The target is a stress-response A/B barrel domain protein from a flowering plant. The site is a surface where helices meet a sheet of strands, and the binder is a nanobody, numbered sequentially along its chain. All structures and binding effects here are computed, not measured.

Target sequence: MGEFKHLVIVKFKADVVVEEILTGLEKLVAEIDAVKSYEWGQDLESQEMLTQGFTHAILMTFDKKEDYTLFLSHPKHAEFSGTFSTVIEKIVLLDFPATLVKPPPPPPPPPAAEVKAEV

Starting nanobody: QVQLQESGGGLVQAGGSLRLSCAASGRAANALIYGWFRQAPGTEREFVAAILRIQESTYYADSVKGRFTISIDKAKNTVYLQMNSLKPEDTAVYYCAATSILGGREDYQYWGQGTQVTVSS

Structure prediction before any mutation:
């Protein structure tokens, strides 16, 4: 079973300071060990007809679905979700087990110990 | 404190109509999703309908599509379920629910006390 993904695509309300909201989510994620990784982005490249008015994507990755369930039930997530629901205009949500087709390269091996040169 | 309060239940003949109301207050008034669920004696609670407050998009269980309509009056923080063409199988306690949690299909944060709907043949 691959990783589990929580994908949120949104348009924020016009008067929202988006950086404050996303910084708040960063702090939330740091407090919840179940979240493996968190990333977000603002759309810069897509044609407007294809974005359909959405502006930001937020992606959280969990090692397994059980970790996603722990995240959903966490009290701090519930508190943040209440605030988040008041600042968005549009939302699409997809929660899915990932199918990994092209894995990232493995990390490089540790360097060999160097033999110290003579005097 | 009750943050969701249902009303409008009652006894109705098959083929009739009822409109349920759910008044939301406190934190439930700004929830992302409102839903209606129902439970008949000896059965599991089942999903009926939901509405996404910000976009007012709706989703219905197959058993009620075309007969039931969920709607919201944002100014009054009130969610409605218009139930038309009622059948005896619709007899249940109907619950209003609300959540701002992103994910989970039936783990809503706030639940009402329920209102009885009885459909006689």
């Amino acid at each position: 079973m691959g990783e589990f993904k929580h994908l949120v695509i949104v348009k924020f309300k016009a008067d929202v300071v988006v950086e404050e909201i996303l910084t708040g989510l960063e702090k939330l994620v740091a407090e919840i060990d179940a979240v493996k990784s968190y990333e977000w982005g603002q759309d810069l490249e897509s044609q407007e007809m294809l974005t359909q008015g959405f502006t930001h994507a937020i992606l959280m990755t969990f090692d397994k679905k059980e970790d996603y369930t722990l995240f959903l039930s966490h009290p701090k997530h519930a508190e943040f979700s209440g605030t988040f629901s008041t600042v968005i205009e549009k939302i699409v949500l997809l929660d899915f087990p990932a199918t990994l087709v092209k894995p990232p390269p493995p990390p490089p091996p540790p360097p060999a110990a160097e033999v110290k040169a003579e005097v | 404190q009750v943050q969701l309060q249902e009303s409008g239940g009652g006894l109705v003949q098959a083929g009739g109509s009822l409109r349920l109301s759910c008044a939301a207050s406190g934190r439930a008034a700004n929830a992302l999703i409102y839903g209606w669920f129902r439970q008949a004696p000896g059965t599991e609670r089942e999903f009926v309908a939901a509405i996404l407050r910000i976009q007012e998009s709706t989703y219905y269980a197959d058993s009620v599509k075309g007969r039931f309509t969920i709607s919201i009056d944002k100014a009054k923080n009130t969610v409605y379920l218009q139930m038309n063409s009622l059948k005896p199988e619709d007899t249940a306690v109907y619950y209003c629910a609300a959540t701002s949690i992103l994910g989970g299909r039936e783990d809503y944060q706030y639940w009402g006390q329920g209102t009885q709907v009885t459909v006689s043949s």

Each trial mutates the parent, the best design so far, and is compared with it.

## Trial 1: positions 34, 102 and 104

How does binding change with histidine in place of the binder's Tyr34, isoleucine in place of Leu102 and proline in place of Gly104? Tyr34 has no steady contact, Leu102 rests against the target's Val8, Phe84 and Ile91, and Gly104 grazes its Tyr68 and Leu72.

Predicted binding erodes. No reliable pose emerges, so the cause is uncertain, though isoleucine's branching near the backbone may fit leucine's hydrophobic patch poorly.

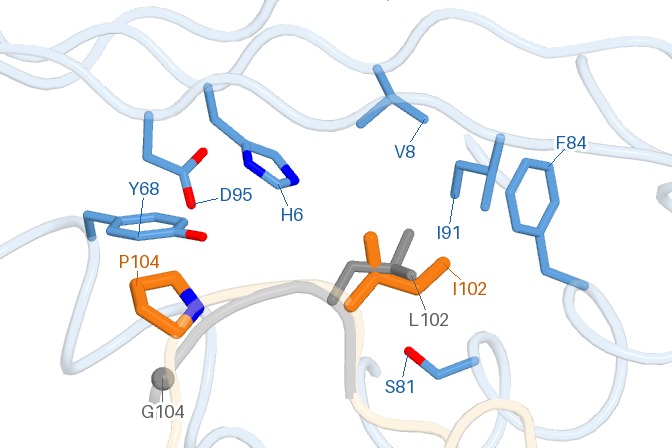
Isoleucine in place of Leu102 and proline in place of Gly104 near the target's Val8, Tyr68, Phe84 and Ile91, with old side chains gray, new ones orange and target residues blue. Only one of the repeated predictions is pictured each time, with dashes for its possible hydrogen bonds; the description keeps to bonds found in a majority of the models.

## Trial 2: positions 54 and 103

Would valine in place of the binder's Ile54 and phenylalanine in place of Gly103 strengthen its grip? Ile54 lies along the target's Ile88, Glu89 and Lys90, while Gly103 skims Tyr68, Leu72, Leu93 and Asp95.

No, the modelled grip weakens. Val54 keeps only Ile88. Phe103 reaches the target's Thr69 and Leu72, and the binder's Arg53 hydrogen-bonds to the Ser85 backbone, but Leu102 loses Phe84. That hydrophobic loss may outweigh the gains.

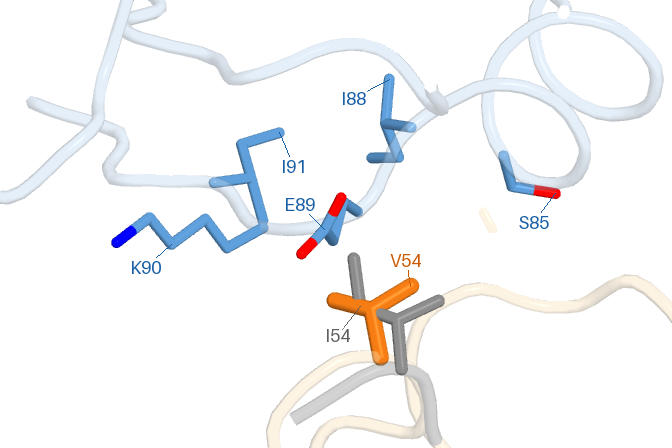
Valine in place of Ile54, with the target's Ile88, Glu89 and Lys90.

## Trial 3: positions 30 and 53

True or false: leucine in place of the binder's Asn30, with tyrosine in place of Arg53, strengthens binding? Asn30 makes a backbone hydrogen bond to the target's Ser85 and touches Thr86. Arg53 has no lasting contact.

False; predicted binding gets weaker. The complex cannot be modelled with confidence, but leucine may be a poor match for those hydroxyl-bearing neighbours.

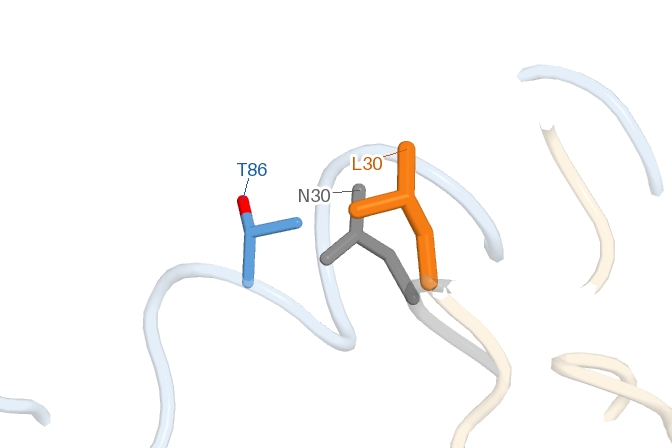
Leucine in place of Asn30, beside the target's Thr86.

## Trial 4: position 52

Does phenylalanine in place of the binder's Leu52, which leans on the target's Ile91, make it less effective?

Yes, it is predicted to bind less well, and its placement becomes uncertain. Both side chains are hydrophobic, so the ring's size or shape is the likelier problem.

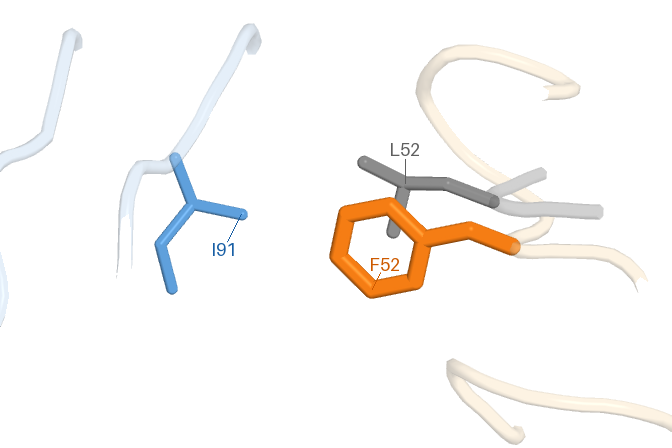
Phenylalanine in place of Leu52, beside the target's Ile91.

## Trial 5: positions 52, 100 and 103

Is binding affected by glycine in place of the binder's Leu52, asparagine in place of Ser100 and arginine in place of Gly103? Leu52 touches the target's Ile91, Ser100 meets Ser81 and hydrogen-bonds to Ser85, and Gly103 makes only glancing contacts.

It seems so: computed binding weakens sharply, with no dependable pose. Removing a hydrophobic side chain, enlarging a hydrogen-bonding one and adding a bulky charge could each contribute.

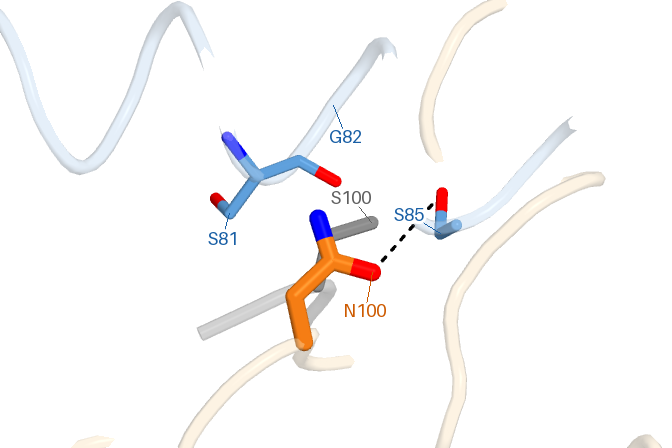
Asparagine in place of Ser100, with the target's Ser81, Gly82 and Ser85.

## Trial 6: positions 30 and 54

What happens with threonine in place of the binder's Asn30 and tyrosine in place of Ile54? Asn30 meets the target's Ser85 and Thr86, and Ile54 spans Ile88 through Lys90.

Predicted binding declines, and the binder finds no convincing position. Tyrosine may be too large here, though its effect cannot be separated from threonine's.

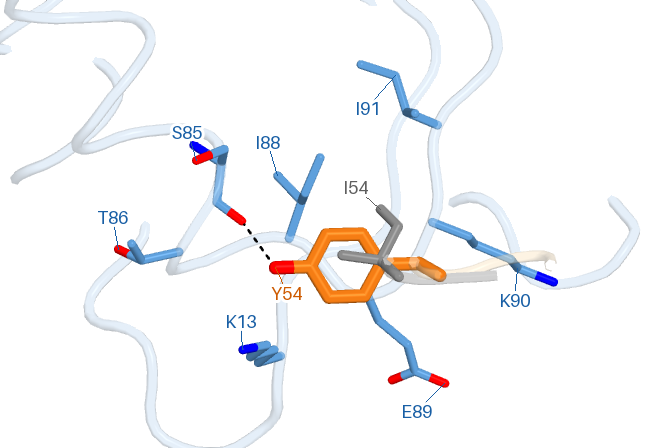
Tyrosine in place of Ile54, with the target's Ile88, Glu89 and Lys90.

## Trial 7: positions 30, 54 and 102

Would tyrosine in place of the binder's Asn30, plus phenylalanine in place of both Ile54 and Leu102, tighten the grip? Asn30 contacts the target's Ser85 and Thr86, Ile54 its Ile88 through Lys90, and Leu102 the Val8, Phe84 and Ile91 patch.

No, the predicted grip is much weaker, and no trustworthy pose remains. Adding rings where smaller side chains already touch the target plausibly crowds the interface.

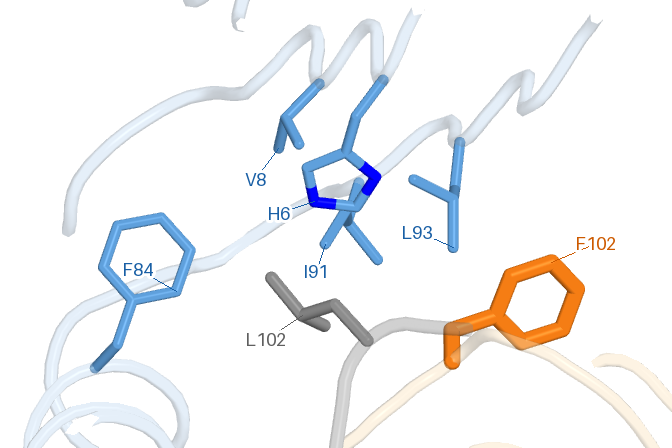
Phenylalanine in place of Leu102, laid onto the parent's pose near the target's Val8, Phe84 and Ile91.

## Trial 8: positions 54 and 104

True or false: threonine in place of the binder's Ile54, with proline in place of Gly104, strengthens binding? Ile54 covers the target's Ile88 through Lys90, and Gly104 brushes Tyr68 and Leu72.

True, predicted binding improves, and this becomes the parent. Thr54 keeps Ile88 and Glu89, while Pro104 settles against Leu72. The binder's Leu32 gains the target's Ile88, and Arg53 hydrogen-bonds to the Ser85 backbone while nearing the similarly charged Lys13. Proline may stiffen CDR3, the third binding loop, and threonine may suit a partly polar edge, but neither is tested alone.

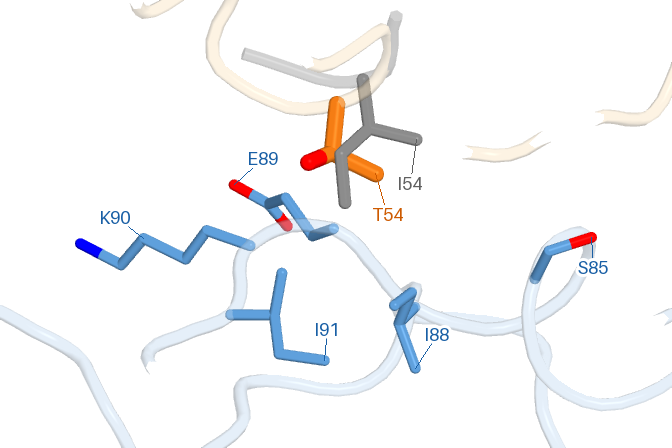
Threonine in place of Ile54, with the target's Ile88, Glu89 and Lys90.

## Trial 9: positions 32, 52 and 53

Is the binder less effective with tyrosine in place of both its Leu32 and Arg53, and glutamate in place of Leu52? Both leucines touch the target's Ile91, Leu32 also meets Ile88, and Arg53 bonds to Ser85 near Lys13.

Yes, far less effective in the prediction, which yields no reliable pose. Glutamate's charge beside hydrophobic Ile91 is one suspect, but either tyrosine could contribute.

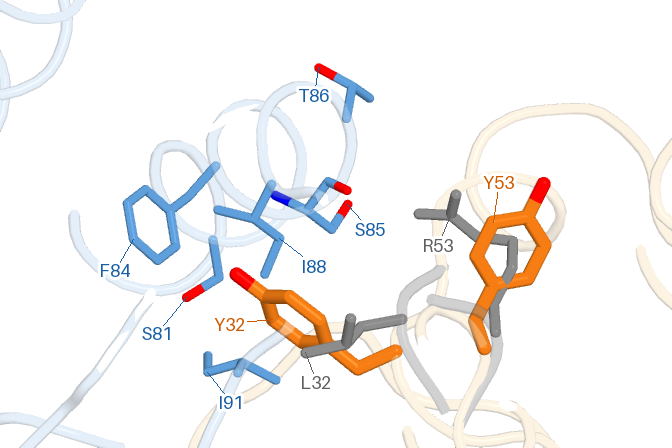
Tyrosine in place of Leu32 and Arg53, with the target's Ser85, Ile88 and Ile91.

## Trial 10: position 107

Does tyrosine in place of the binder's Asp107, which has no steady target contact, affect binding?

It seems to: modelled binding improves, and the mutation is carried forward. Tyr107 lies against the target's Leu72 and Ser73, although the binder's Ile101 loses Ala78. The ring probably covers helix surface that the short, charged aspartate leaves unused.

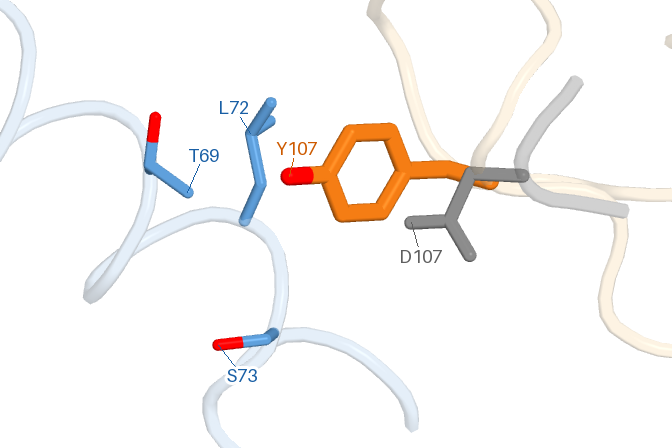
Tyrosine in place of Asp107, with the target's Thr69, Leu72 and Ser73.

## Trial 11: positions 54, 102 and 103

How does the binder fare with lysine in place of its Thr54, tryptophan in place of Leu102 and isoleucine in place of Gly103? Thr54 touches the target's Ile88 and Glu89, Leu102 nestles among Val8, Phe84, Ile91 and Leu93, and Gly103 only skims the surface.

Predicted binding falls steeply, leaving the pose unresolved. Every replacement is larger, so crowding is plausible, and lysine also brings positive charge near the target's Lys90.

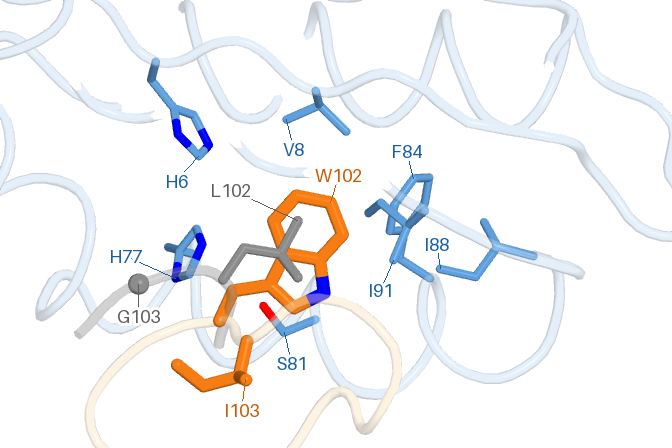
Tryptophan in place of Leu102 and isoleucine in place of Gly103, with the target's Val8, Phe84 and Ile91.

## Trial 12: positions 32, 34 and 56

Would phenylalanine in place of the binder's Leu32, histidine in place of Tyr34 and glycine in place of Glu56 strengthen the grip? Only Leu32 has steady contacts, with the target's Ile88 and Ile91.

Yes, predicted binding strengthens, and all three mutations pass into the parent. Phe32 adds the target's Phe84 and Ser85, while His34 and Gly56 make no lasting contact. The binder's Arg27 now touches Gly82 and hydrogen-bonds to the Glu79 backbone, but Arg53 loses its Ser85 bond and Thr54 loses Ile88. Fuller hydrophobic packing may help, though indirect effects of the other mutations cannot be excluded.

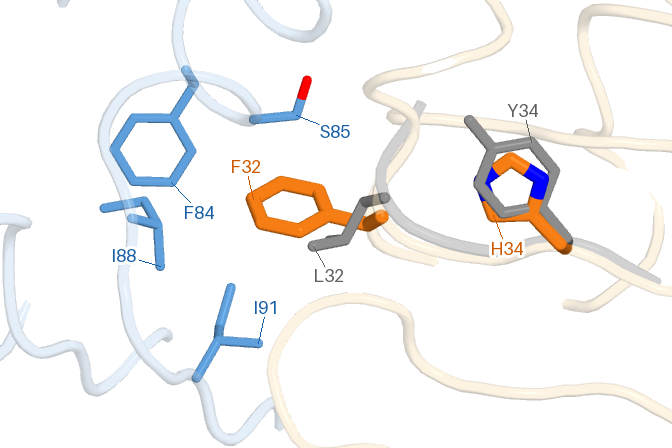
Phenylalanine in place of Leu32 and histidine in place of Tyr34, with the target's Phe84, Ser85, Ile88 and Ile91.

## Trial 13: position 52

True or false: phenylalanine in place of the binder's Leu52, still against the target's Ile91, strengthens binding in this parent?

False; computed binding gets much weaker. Phe52 keeps Ile91 and the binder's Ile101 regains Ala78, but Leu102 loses the target's Val8 and Phe84. The ring may shift the binder enough to unseat Leu102.

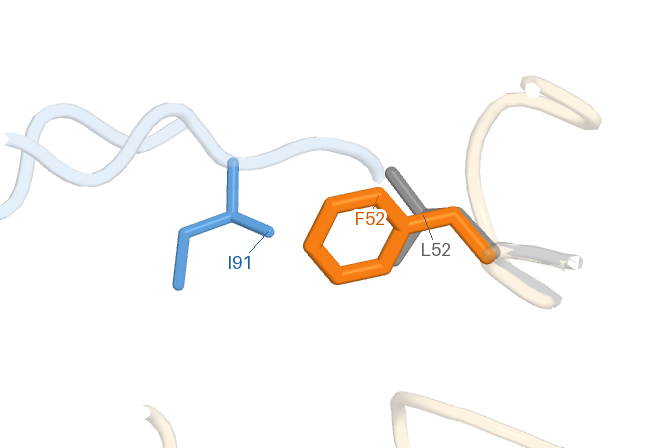
Phenylalanine in place of Leu52, next to the target's Ile91.

## Trial 14: position 102

Does glutamine in place of the binder's Leu102 make it less effective? The leucine contacts the target's Val8, Phe84, Ile91 and Leu93.

Yes, predicted binding is far poorer, with no credible pose. Glutamine is similar in size, but its polar amide probably finds few hydrogen-bond partners among these hydrophobic side chains.

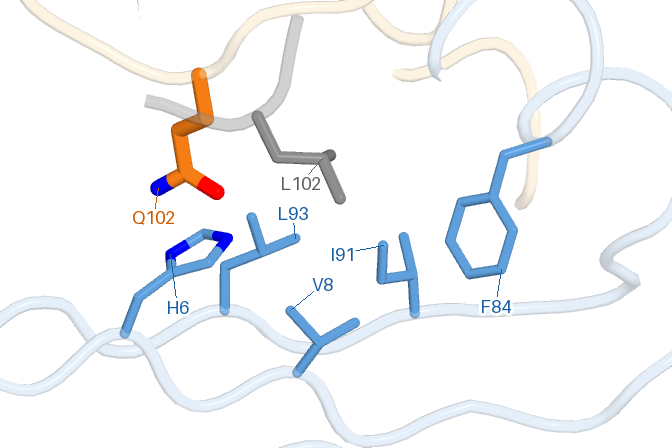
Glutamine in place of Leu102, with the target's Val8, Phe84, Ile91 and Leu93.

## Trial 15: positions 52 and 102

Do tyrosine in place of the binder's Leu52 and glutamate in place of Leu102 affect binding? Both leucines touch the target's Ile91, and Leu102 also meets Val8, Phe84 and Leu93.

They seem to: modelled binding weakens greatly, and the binder's position is uncertain. Extra bulk at 52 and the cost of burying a charge at 102 would both fit the earlier trials.

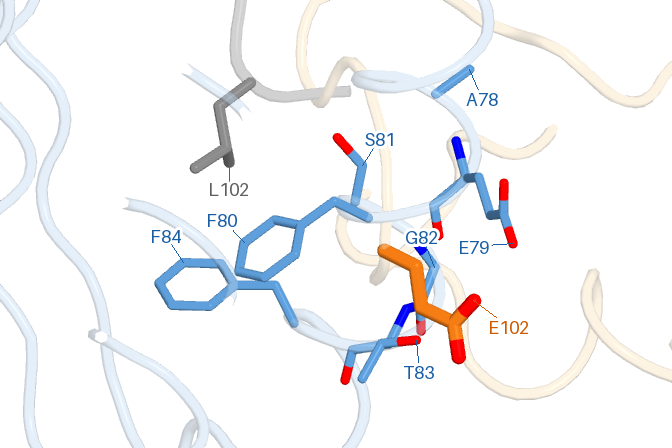
Glutamate in place of Leu102, laid onto the parent's pose, with the target's Ala78 through Phe84.

## Trial 16: position 55

How does glutamate in place of the binder's Gln55 change binding? The glutamine lies against the target's Lys90 and hydrogen-bonds to the Ile91 backbone.

It erodes predicted binding. Glu55 keeps both interactions, and the binder's Arg53 even moves away from the target's positively charged Lys13, so the contacts do not explain the decline.

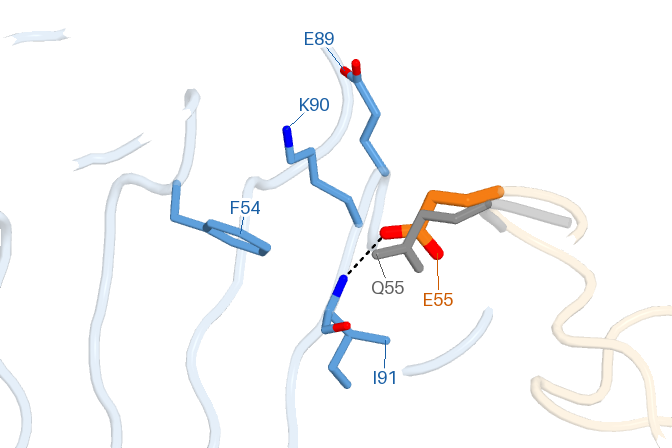
Glutamate in place of Gln55, with the target's Glu89, Lys90 and Ile91.

## What the predictions favor

The best design comes from trial 12 and carries Phe32, His34, Thr54, Gly56, Pro104 and Tyr107. Its interface is confidently modelled, and it is predicted to bind far better than the starting nanobody.

Final sequence: QVQLQESGGGLVQAGGSLRLSCAASGRAANAFIHGWFRQAPGTEREFVAAILRTQGSTYYADSVKGRFTISIDKAKNTVYLQMNSLKPEDTAVYYCAATSILGPREYYQYWGQGTQVTVSS

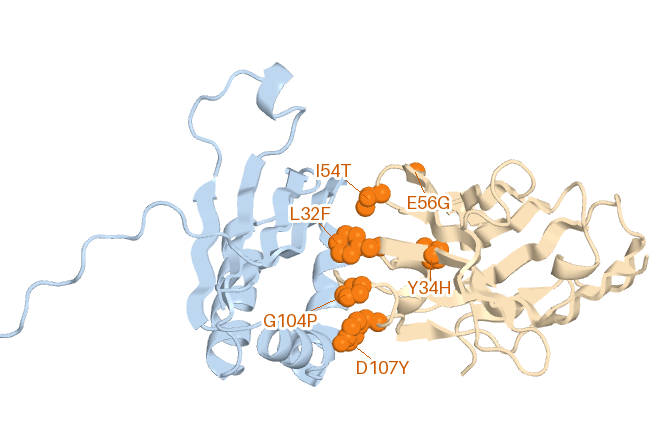
The final complex, with the target pale blue, the binder pale orange and side chains that differ from the start as orange spheres.

The predictions favor well-fitted hydrophobic side chains over the target's Val8, Phe84, Ile88, Ile91 and Leu93. The binder supplies leucines at 52 and 102, where every variant tried fares worse, and phenylalanine at 32. On the helical side, Tyr107 and Pro104 cover the target's Leu72, and Ile101 meets its His77. Of the retained mutations, only Tyr107 is shown to help by itself.

Around this core, the models favor polar residues: the binder's Asn30 and Ser100 bond to the target's Ser85, Arg27 to the Glu79 backbone and Gln55 to the Ile91 backbone, while Thr54 sits against Glu89.

The clearest things to avoid are an aromatic ring at binder position 52, a polar side chain at 102 and a negative charge at 55. Bulk at 30, 54, 102 or 103 also looks unfavorable, though that evidence comes only from combined mutations.